# Fitting a nanobody to a mixed surface on a DUF3553 protein

How does a binder cover greasy side chains while satisfying the polar groups around them? This site on a DUF3553 domain-containing protein from Pseudomonadota poses that problem, mixing hydrophobic strand residues with polar loops and a helix. Every structure and outcome here is computed, and none has been confirmed by experiment.

Target sequence: MAVTSRKIAPGAKPKVTRPKKVAAAPAEVEYVSPFSVGTRVTHASFGDGEIAEITKNQLAIRFDNAGSKVILDSFVTRQRS

Starting nanobody: QVQLQESGGGLVQAGGSLRLSCAASGTISSIDPMGWYRQAPGKEREFVATIDYRGIANYADSVKGRFTISRDNAKNTVYLQMNSLKPEDTAVYYCAVDRHGLIGWNDDYTYWGQGTQVTVSS

Predicted structure:
Amino acid sequence: MAVTSRKIAPGAKPKVTRPKKVAAAPAEVEYVSPFSVGTRVTHASFGDGEIAEITKNQLAIRFDNAGSKVILDSFVTRQRS
Amino acid sequence: QVQLQESGGGLVQAGGSLRLSCAASGTISSIDPMGWYRQAPGKEREFVATIDYRGIANYADSVKGRFTISRDNAKNTVYLQMNSLKPEDTAVYYCAVDRHGLIGWNDDYTYWGQGTQVTVSS
């Protein structure tokens, strides 16, 4: 009775199928803005402007008559056409 | 008018923790965001963290991973949990709230607390 202890030959590996997770931001990416860069918006005090950058809930807005400011997205509405 | 009362500052050893609180009172129906700023001697006041009514937080790079901002909307109170404190965190910490949704220091409509001293000894 031969006791067989076999070493697996080099290069004979099971296929490892591991989907690489898309490199999403770490766990702090929990908010998706309802706005897009380039959208025109209105603020009750600062008037109309255009979104230049979005970071989570914060909008960098170039206002037509109030300069550039960073505003919470809950404080603006889309400008009416 | 909004009144702000900070508390929770003090002296702590490096590596230690502190929790700051800031309660808002007065005309509070439109307060958003709430946040924390700090000023060390001889330096300009700098942003630390903000949180909106929905709980969405933003942090300065220098404190991310060490500080956590939270708020209790029923109490109109914002907190700053400061862990792994370093000597460079030594500053007067100011609570700030805004009524226009404006993020940042230099809005004429931002309300500021009187500040609470945090000192981190090495």

Numbering runs sequentially along each chain, without an antibody scheme. Among the nanobody's binding loops, CDR1 meets target Leu72 and Phe75, CDR2 reaches target Tyr31, Asn57 and Asp73, and CDR3 follows the target strand from Lys69 to Leu72. Each trial makes replacements in the reference, the best nanobody so far, and only improvements carry forward.

## Trial 1: Gly101Lys

Q: What happens when this CDR3 glycine becomes lysine?

A: Computed binding goes down sharply. Gly101 makes a backbone-to-backbone hydrogen bond with target Leu72, whereas the variant cannot be placed reliably. Such a close approach probably leaves little room for a long side chain.

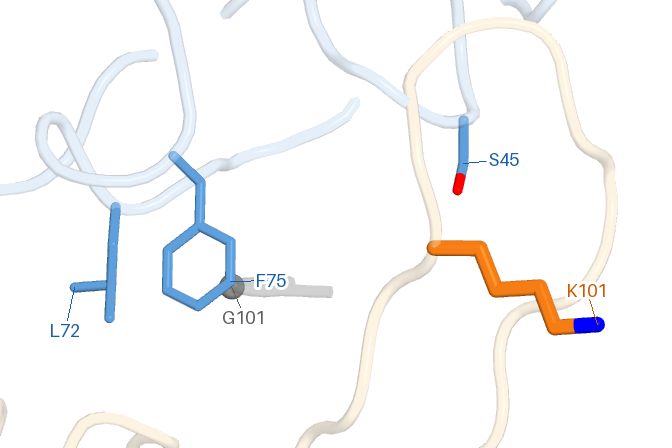
Gly101Lys overlaid on the earlier pose near target Ser45, Leu72 and Phe75, with the old residue gray, the new orange and the target blue. Throughout, dashed lines are the polar contacts of just the one model drawn; the text goes by what most predictions agree on, which may be fewer bonds.

## Trial 2: Asp32Glu

Q: Does a longer acid in CDR1 matter?

A: Predicted binding stays about level. Asp32 rests against target Leu72 and Phe75, while glutamate only grazes Phe75. New contacts, including binder Pro33 with Phe75, may compensate.

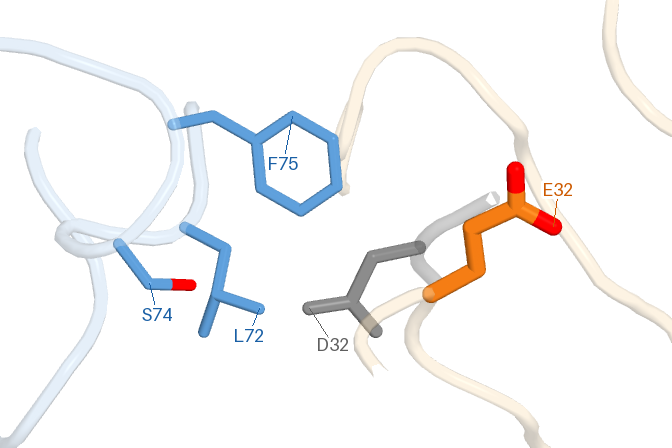
Asp32Glu beside target Leu72, Ser74 and Phe75.

## Trial 3: Asp52Tyr

Q: How does an aromatic ring fare here in CDR2?

A: It underperforms badly in silico. Asp52 hydrogen-bonds to target Asn57 and lies against Leu72. Tyrosine yields no dependable arrangement, perhaps because its ring crowds them.

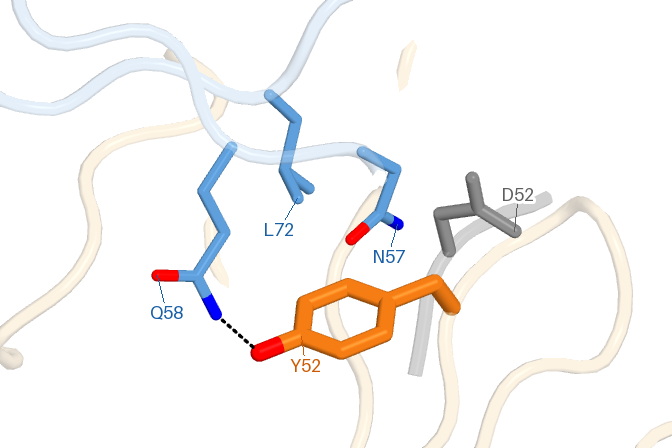
Asp52Tyr with target Asn57, Gln58 and Leu72.

## Trial 4: Pro33Arg and Asp52Ser

Q: What about a small serine there, with arginine in CDR1?

A: The pair is predicted to bind far worse. Both original residues touch target Leu72, and the variant's placement is uncertain. Arginine may suit that hydrophobic neighbor poorly, but either replacement could be responsible.

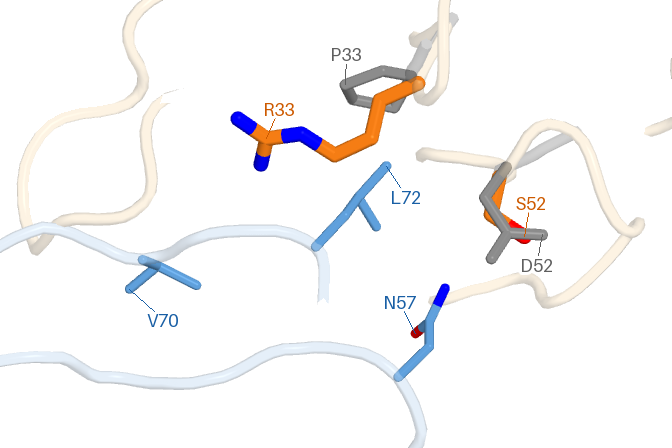
Pro33Arg and Asp52Ser overlaid on the earlier pose near target Asn57, Val70 and Leu72.

## Trial 5: Arg99Leu and Gly101Phe

Q: Suppose CDR3 becomes more hydrophobic?

A: The modelled interaction gets weaker, with no trustworthy pose. Arg99 only brushes target Phe75, so suspicion falls on added bulk where Gly101 bonds to target Leu72, as in trial 1.

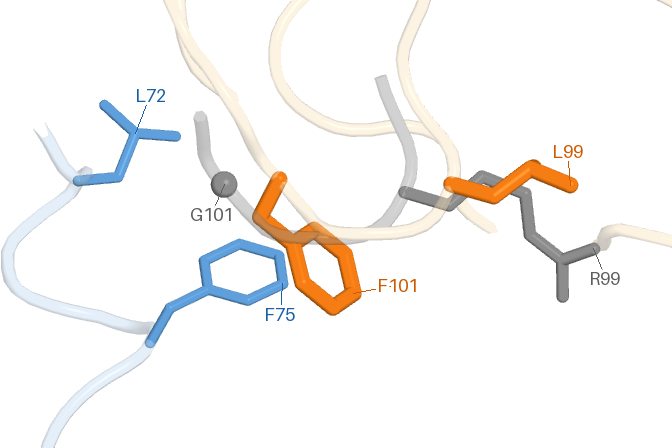
Arg99Leu and Gly101Phe overlaid on the earlier pose near target Leu72 and Phe75.

## Trial 6: Pro33Ile

Q: Can another nonpolar residue stand in for this proline?

A: Computed binding goes down. Pro33 sits against target Leu72, while isoleucine leaves the complex ill-defined. Proline's compact, rigid ring may matter beyond its hydrophobicity.

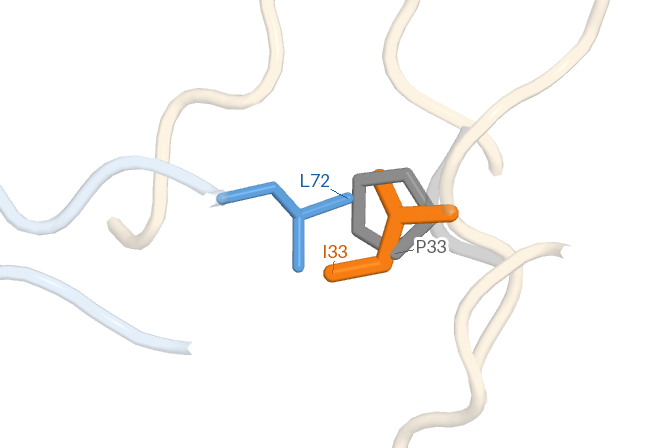
Pro33Ile overlaid on the earlier pose beside target Leu72.

## Trial 7: Asp52Pro and Asn58Arg

Q: What do proline and arginine do in CDR2?

A: The variant underperforms heavily in silico and has no reliable placement. Both original residues hydrogen-bond to target Asn57. Proline's side chain cannot, and arginine may be too long.

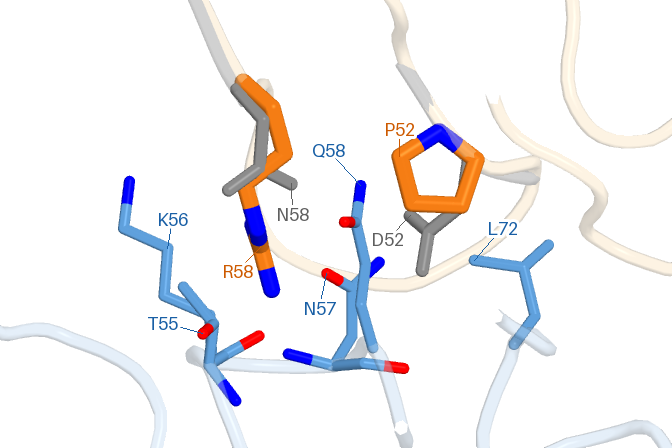
Asp52Pro and Asn58Arg overlaid on the earlier pose near target Lys56, Asn57, Gln58 and Leu72.

## Trial 8: Asp32Tyr and Asp52Glu

Q: And if one aspartate turns aromatic while the other lengthens?

A: Computed binding hardly moves. In a shifted pose, Tyr32 keeps target Phe75 but loses Leu72. Glu52 keeps target Leu72 without the Asn57 hydrogen bond, so that bond seems dispensable here.

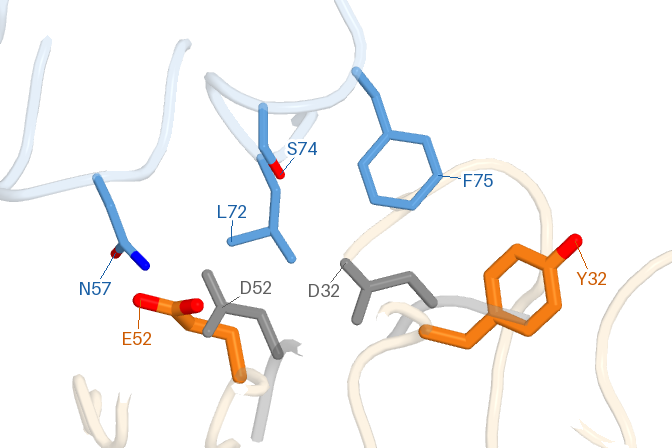
Asp32Tyr and Asp52Glu among target Asn57, Leu72, Ser74 and Phe75.

## Trial 9: Ile31Arg and His100Asn

Q: What follows from a charge in CDR1 and an amide in CDR3?

A: The pair outperforms the reference in silico and replaces it. Asn100 preserves histidine's hydrogen bonds to target His43 and Ser45 and adds contact with Phe46. Arg31 skims target Leu72, Ser74 and Phe75, where isoleucine has no steady partner. The pose shifts, bringing binder Pro33 onto Phe75 and loosening binder Asp32. Neither replacement can claim sole credit.

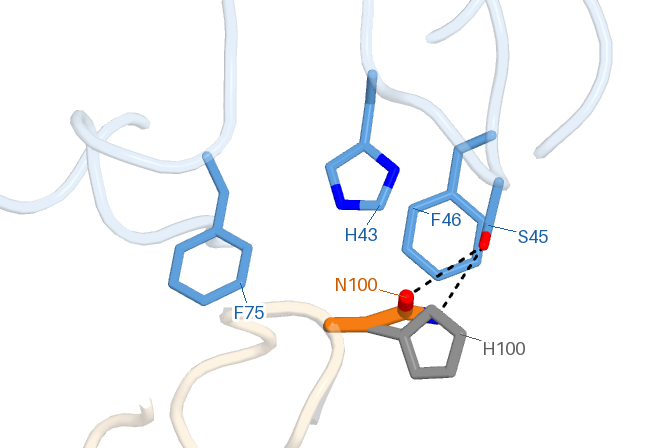
His100Asn with target His43, Ser45, Phe46 and Phe75.

## Trial 10: Arg54Lys and Ile103Leu

Q: Are close chemical relatives interchangeable here?

A: The modelled interaction gets much weaker. Arg54 lies against target Tyr31, hydrogen-bonds to it and forms a salt bridge with Asp73; lysine, lacking the broad guanidinium group, merely brushes Tyr31. Leu103 retains the backbone bond to target Val70 but moves its packing from Val70 to Leu72. Either change could contribute.

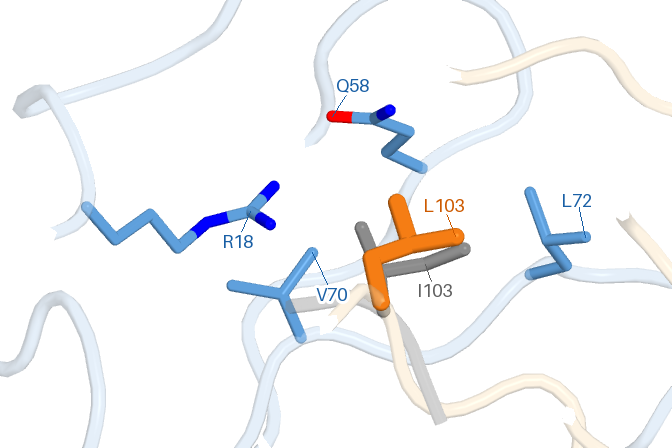
Ile103Leu near target Gln58, Val70 and Leu72, with the old binder overlaid on the new pose.

## Trial 11: Tyr53Trp

Q: Does a larger ring change things in CDR2?

A: Predicted binding is essentially unchanged, although the pose shifts. Either ring only grazes target Ser74, suggesting a peripheral position.

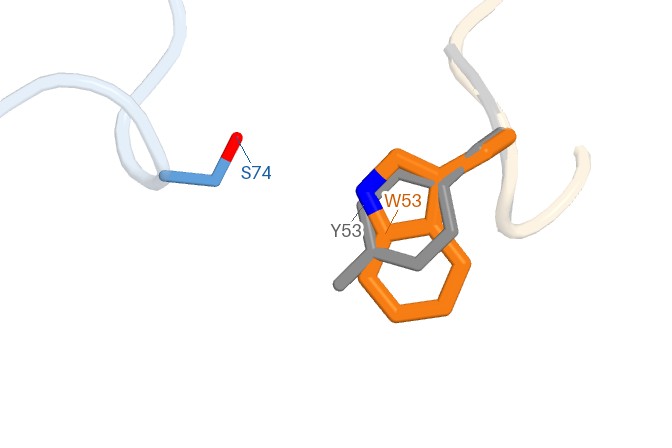
Tyr53Trp beside target Ser74, with the old binder overlaid on the new pose.

## Trial 12: Asp52Ser and Asn100Thr

Q: How do small hydroxyl side chains compare?

A: The variant is predicted to bind worse. Ser52 scarcely reaches target Asn57 and Leu72, and Thr100 loses the hydrogen bond to target Ser45. As the pose shifts, binder Arg54 also releases target Tyr31 and Asp73.

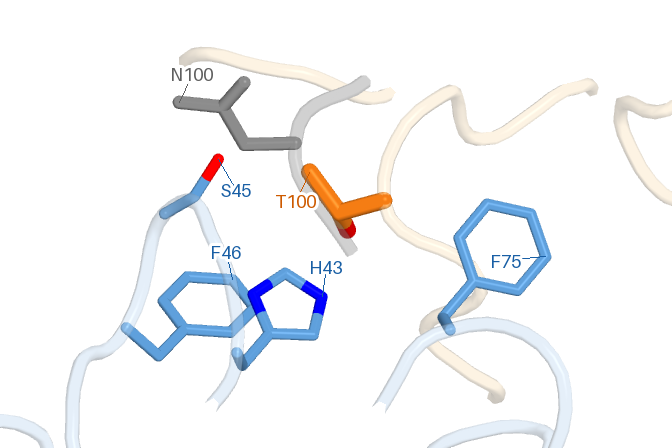
Asn100Thr with target His43, Ser45, Phe46 and Phe75.

## Trial 13: Arg99Pro and Asn100Ser

Q: What about proline followed by serine in CDR3?

A: Computed binding goes down. Position 99 still skims target Phe75. Ser100 keeps the backbone bond to target His43 but loses the Ser45 bond and the packing against His43 and Phe46, perhaps for lack of reach.

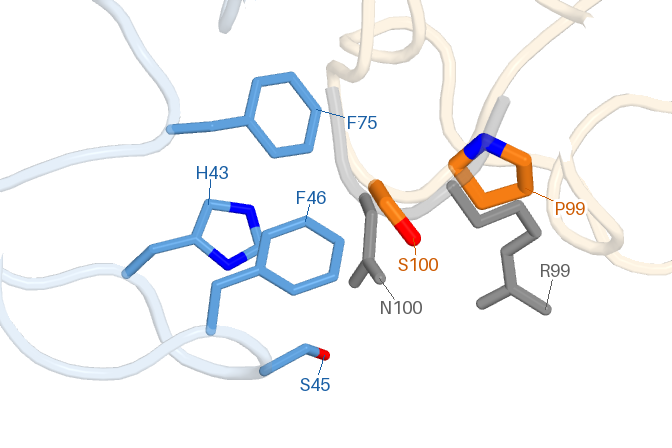
Arg99Pro and Asn100Ser near target His43, Ser45, Phe46 and Phe75.

## Trial 14: Arg54Trp and Asn58Pro

Q: Suppose CDR2 trades polar groups for rings?

A: The design underperforms in silico. Trp54 lies against target Tyr31 and Asn57 without arginine's hydrogen bond or salt bridge. Pro58 gives up the bond to target Asn57, and binder Ala57 loses its backbone bond to target Lys56.

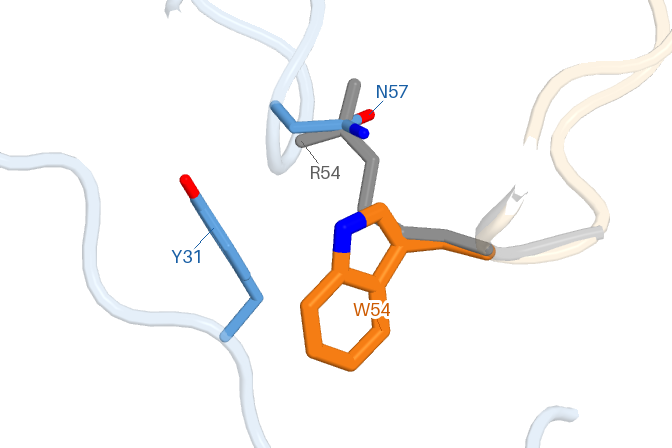
Arg54Trp near target Tyr31 and Asn57, with the old binder overlaid on the new pose.

## Trial 15: Asp52Tyr and Asn100His

Q: What if Tyr52 accompanies a return to histidine?

A: Computed binding drops steeply. The reference's bonds to target Asn57, His43 and Ser45 give way to an uncertain pose. Tyrosine is the likelier cause, given trial 3.

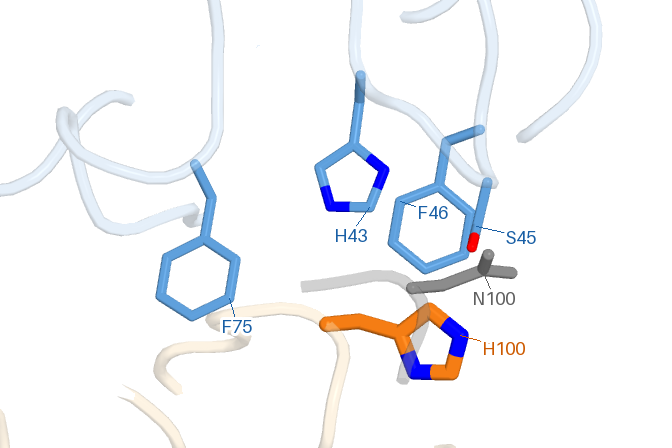
Asn100His with target His43, Ser45, Phe46 and Phe75.

## Trial 16: Asp32Tyr and Ile103Leu

Q: How do these earlier replacements behave together?

A: They are predicted to bind much worse. Tyr32 settles against target Phe75 and Leu103 adds target Leu72, but binder Asp52 loses Leu72 and binder Asn100 loses target Phe46. Trial 10 shares both Leu103 and that Asp52 loss, hinting that leucine's branching disturbs the fit.

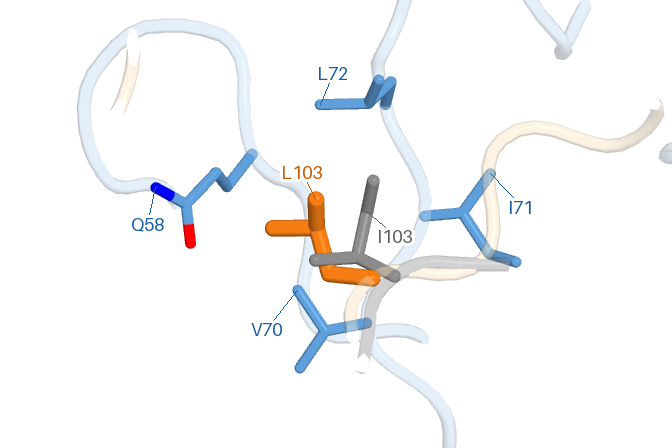
Ile103Leu among target Gln58, Val70, Ile71 and Leu72.

## Trial 17: Asn58Ile and Tyr109Gly

Q: What comes of a greasier CDR2 and a trimmed CDR3?

A: The modelled interaction gets weaker, despite new framework contacts with target Pro14, Val16 and Pro19. Ile58 touches target Val22, Lys56 and Gln58 but forfeits the Asn57 hydrogen bond. Gly109 gives up only a faint contact with target Ser45.

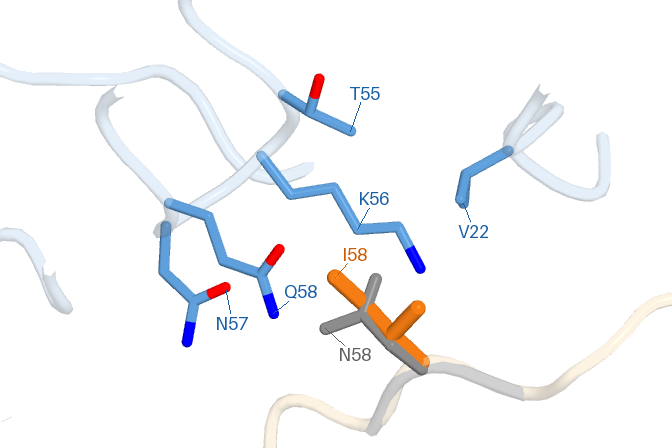
Asn58Ile near target Val22, Lys56, Asn57 and Gln58, with the old binder overlaid on the new pose.

## Trial 18: Asp107Gly

Q: Does removing an acid from CDR3 matter?

A: Computed binding goes up, making this the reference. Asp107 grazes target Phe46, while glycine has no steady contact. Binder Ile56 and Asn100 lose packing against target Lys56 and Phe46 respectively, so the contacts do not explain the gain.

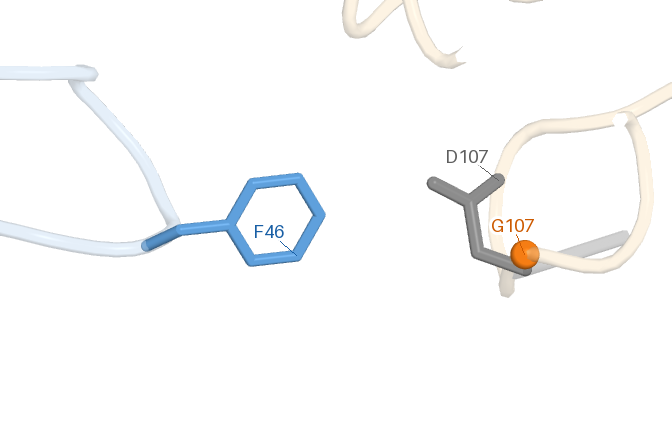
Asp107Gly beside target Phe46.

## Trial 19: Trp105Phe and Tyr109Gly

Q: What happens when CDR3 sheds aromatic bulk?

A: The variant is predicted to bind better and becomes the reference. Neither position steadily touches the target before or after, but binder Asn100 regains target Phe46. An indirect effect on loop shape is plausible.

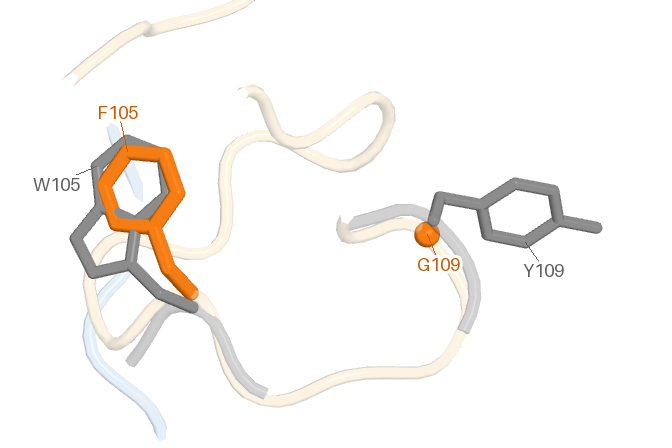
Trp105Phe and Tyr109Gly, with no target residue close enough to draw.

## The resulting design

The best design carries Ile31Arg, His100Asn, Trp105Phe, Asp107Gly and Tyr109Gly. It far outperforms the start in silico, with a confidently predicted interface.

Final nanobody: QVQLQESGGGLVQAGGSLRLSCAASGTISSRDPMGWYRQAPGKEREFVATIDYRGIANYADSVKGRFTISRDNAKNTVYLQMNSLKPEDTAVYYCAVDRNGLIGFNGDGTYWGQGTQVTVSS

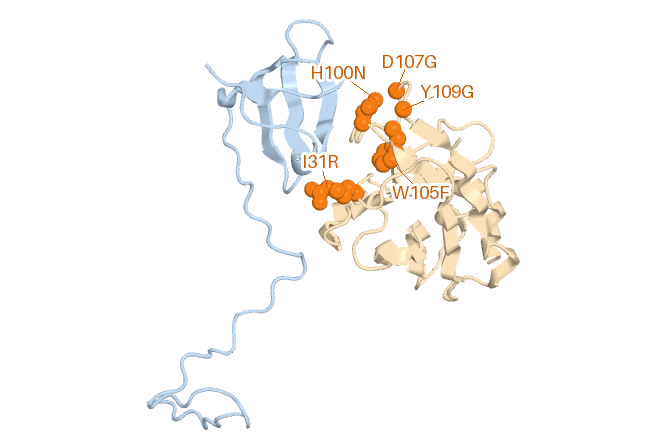
The final complex, with the target pale blue, the binder pale orange and side chains that differ from the start as orange spheres.

## What this target wants

The predictions favor a CDR3 that pairs its backbone with the target strand: Gly101 with target Leu72, and branched Ile103 with target Val70, while Leu102 covers target Lys69 and Ile71. The amide-bearing Asn100 suits target His43, Ser45 and Phe46, and compact Pro33 suits target Leu72 and Phe75.

In CDR2, they favor an acid at 52, Asn58 bonding to target Asn57, and Arg54 engaging target Tyr31 and Asp73. Smaller residues at binder positions 105, 107 and 109 are favored together, for unclear reasons.

The predictions argue against bulk at 101, tyrosine at 52 and replacing Pro33. Leucine at 103, small hydroxyl residues at 100, and losing Arg54 or Asn58 also look unfavorable, though that evidence comes only from paired replacements.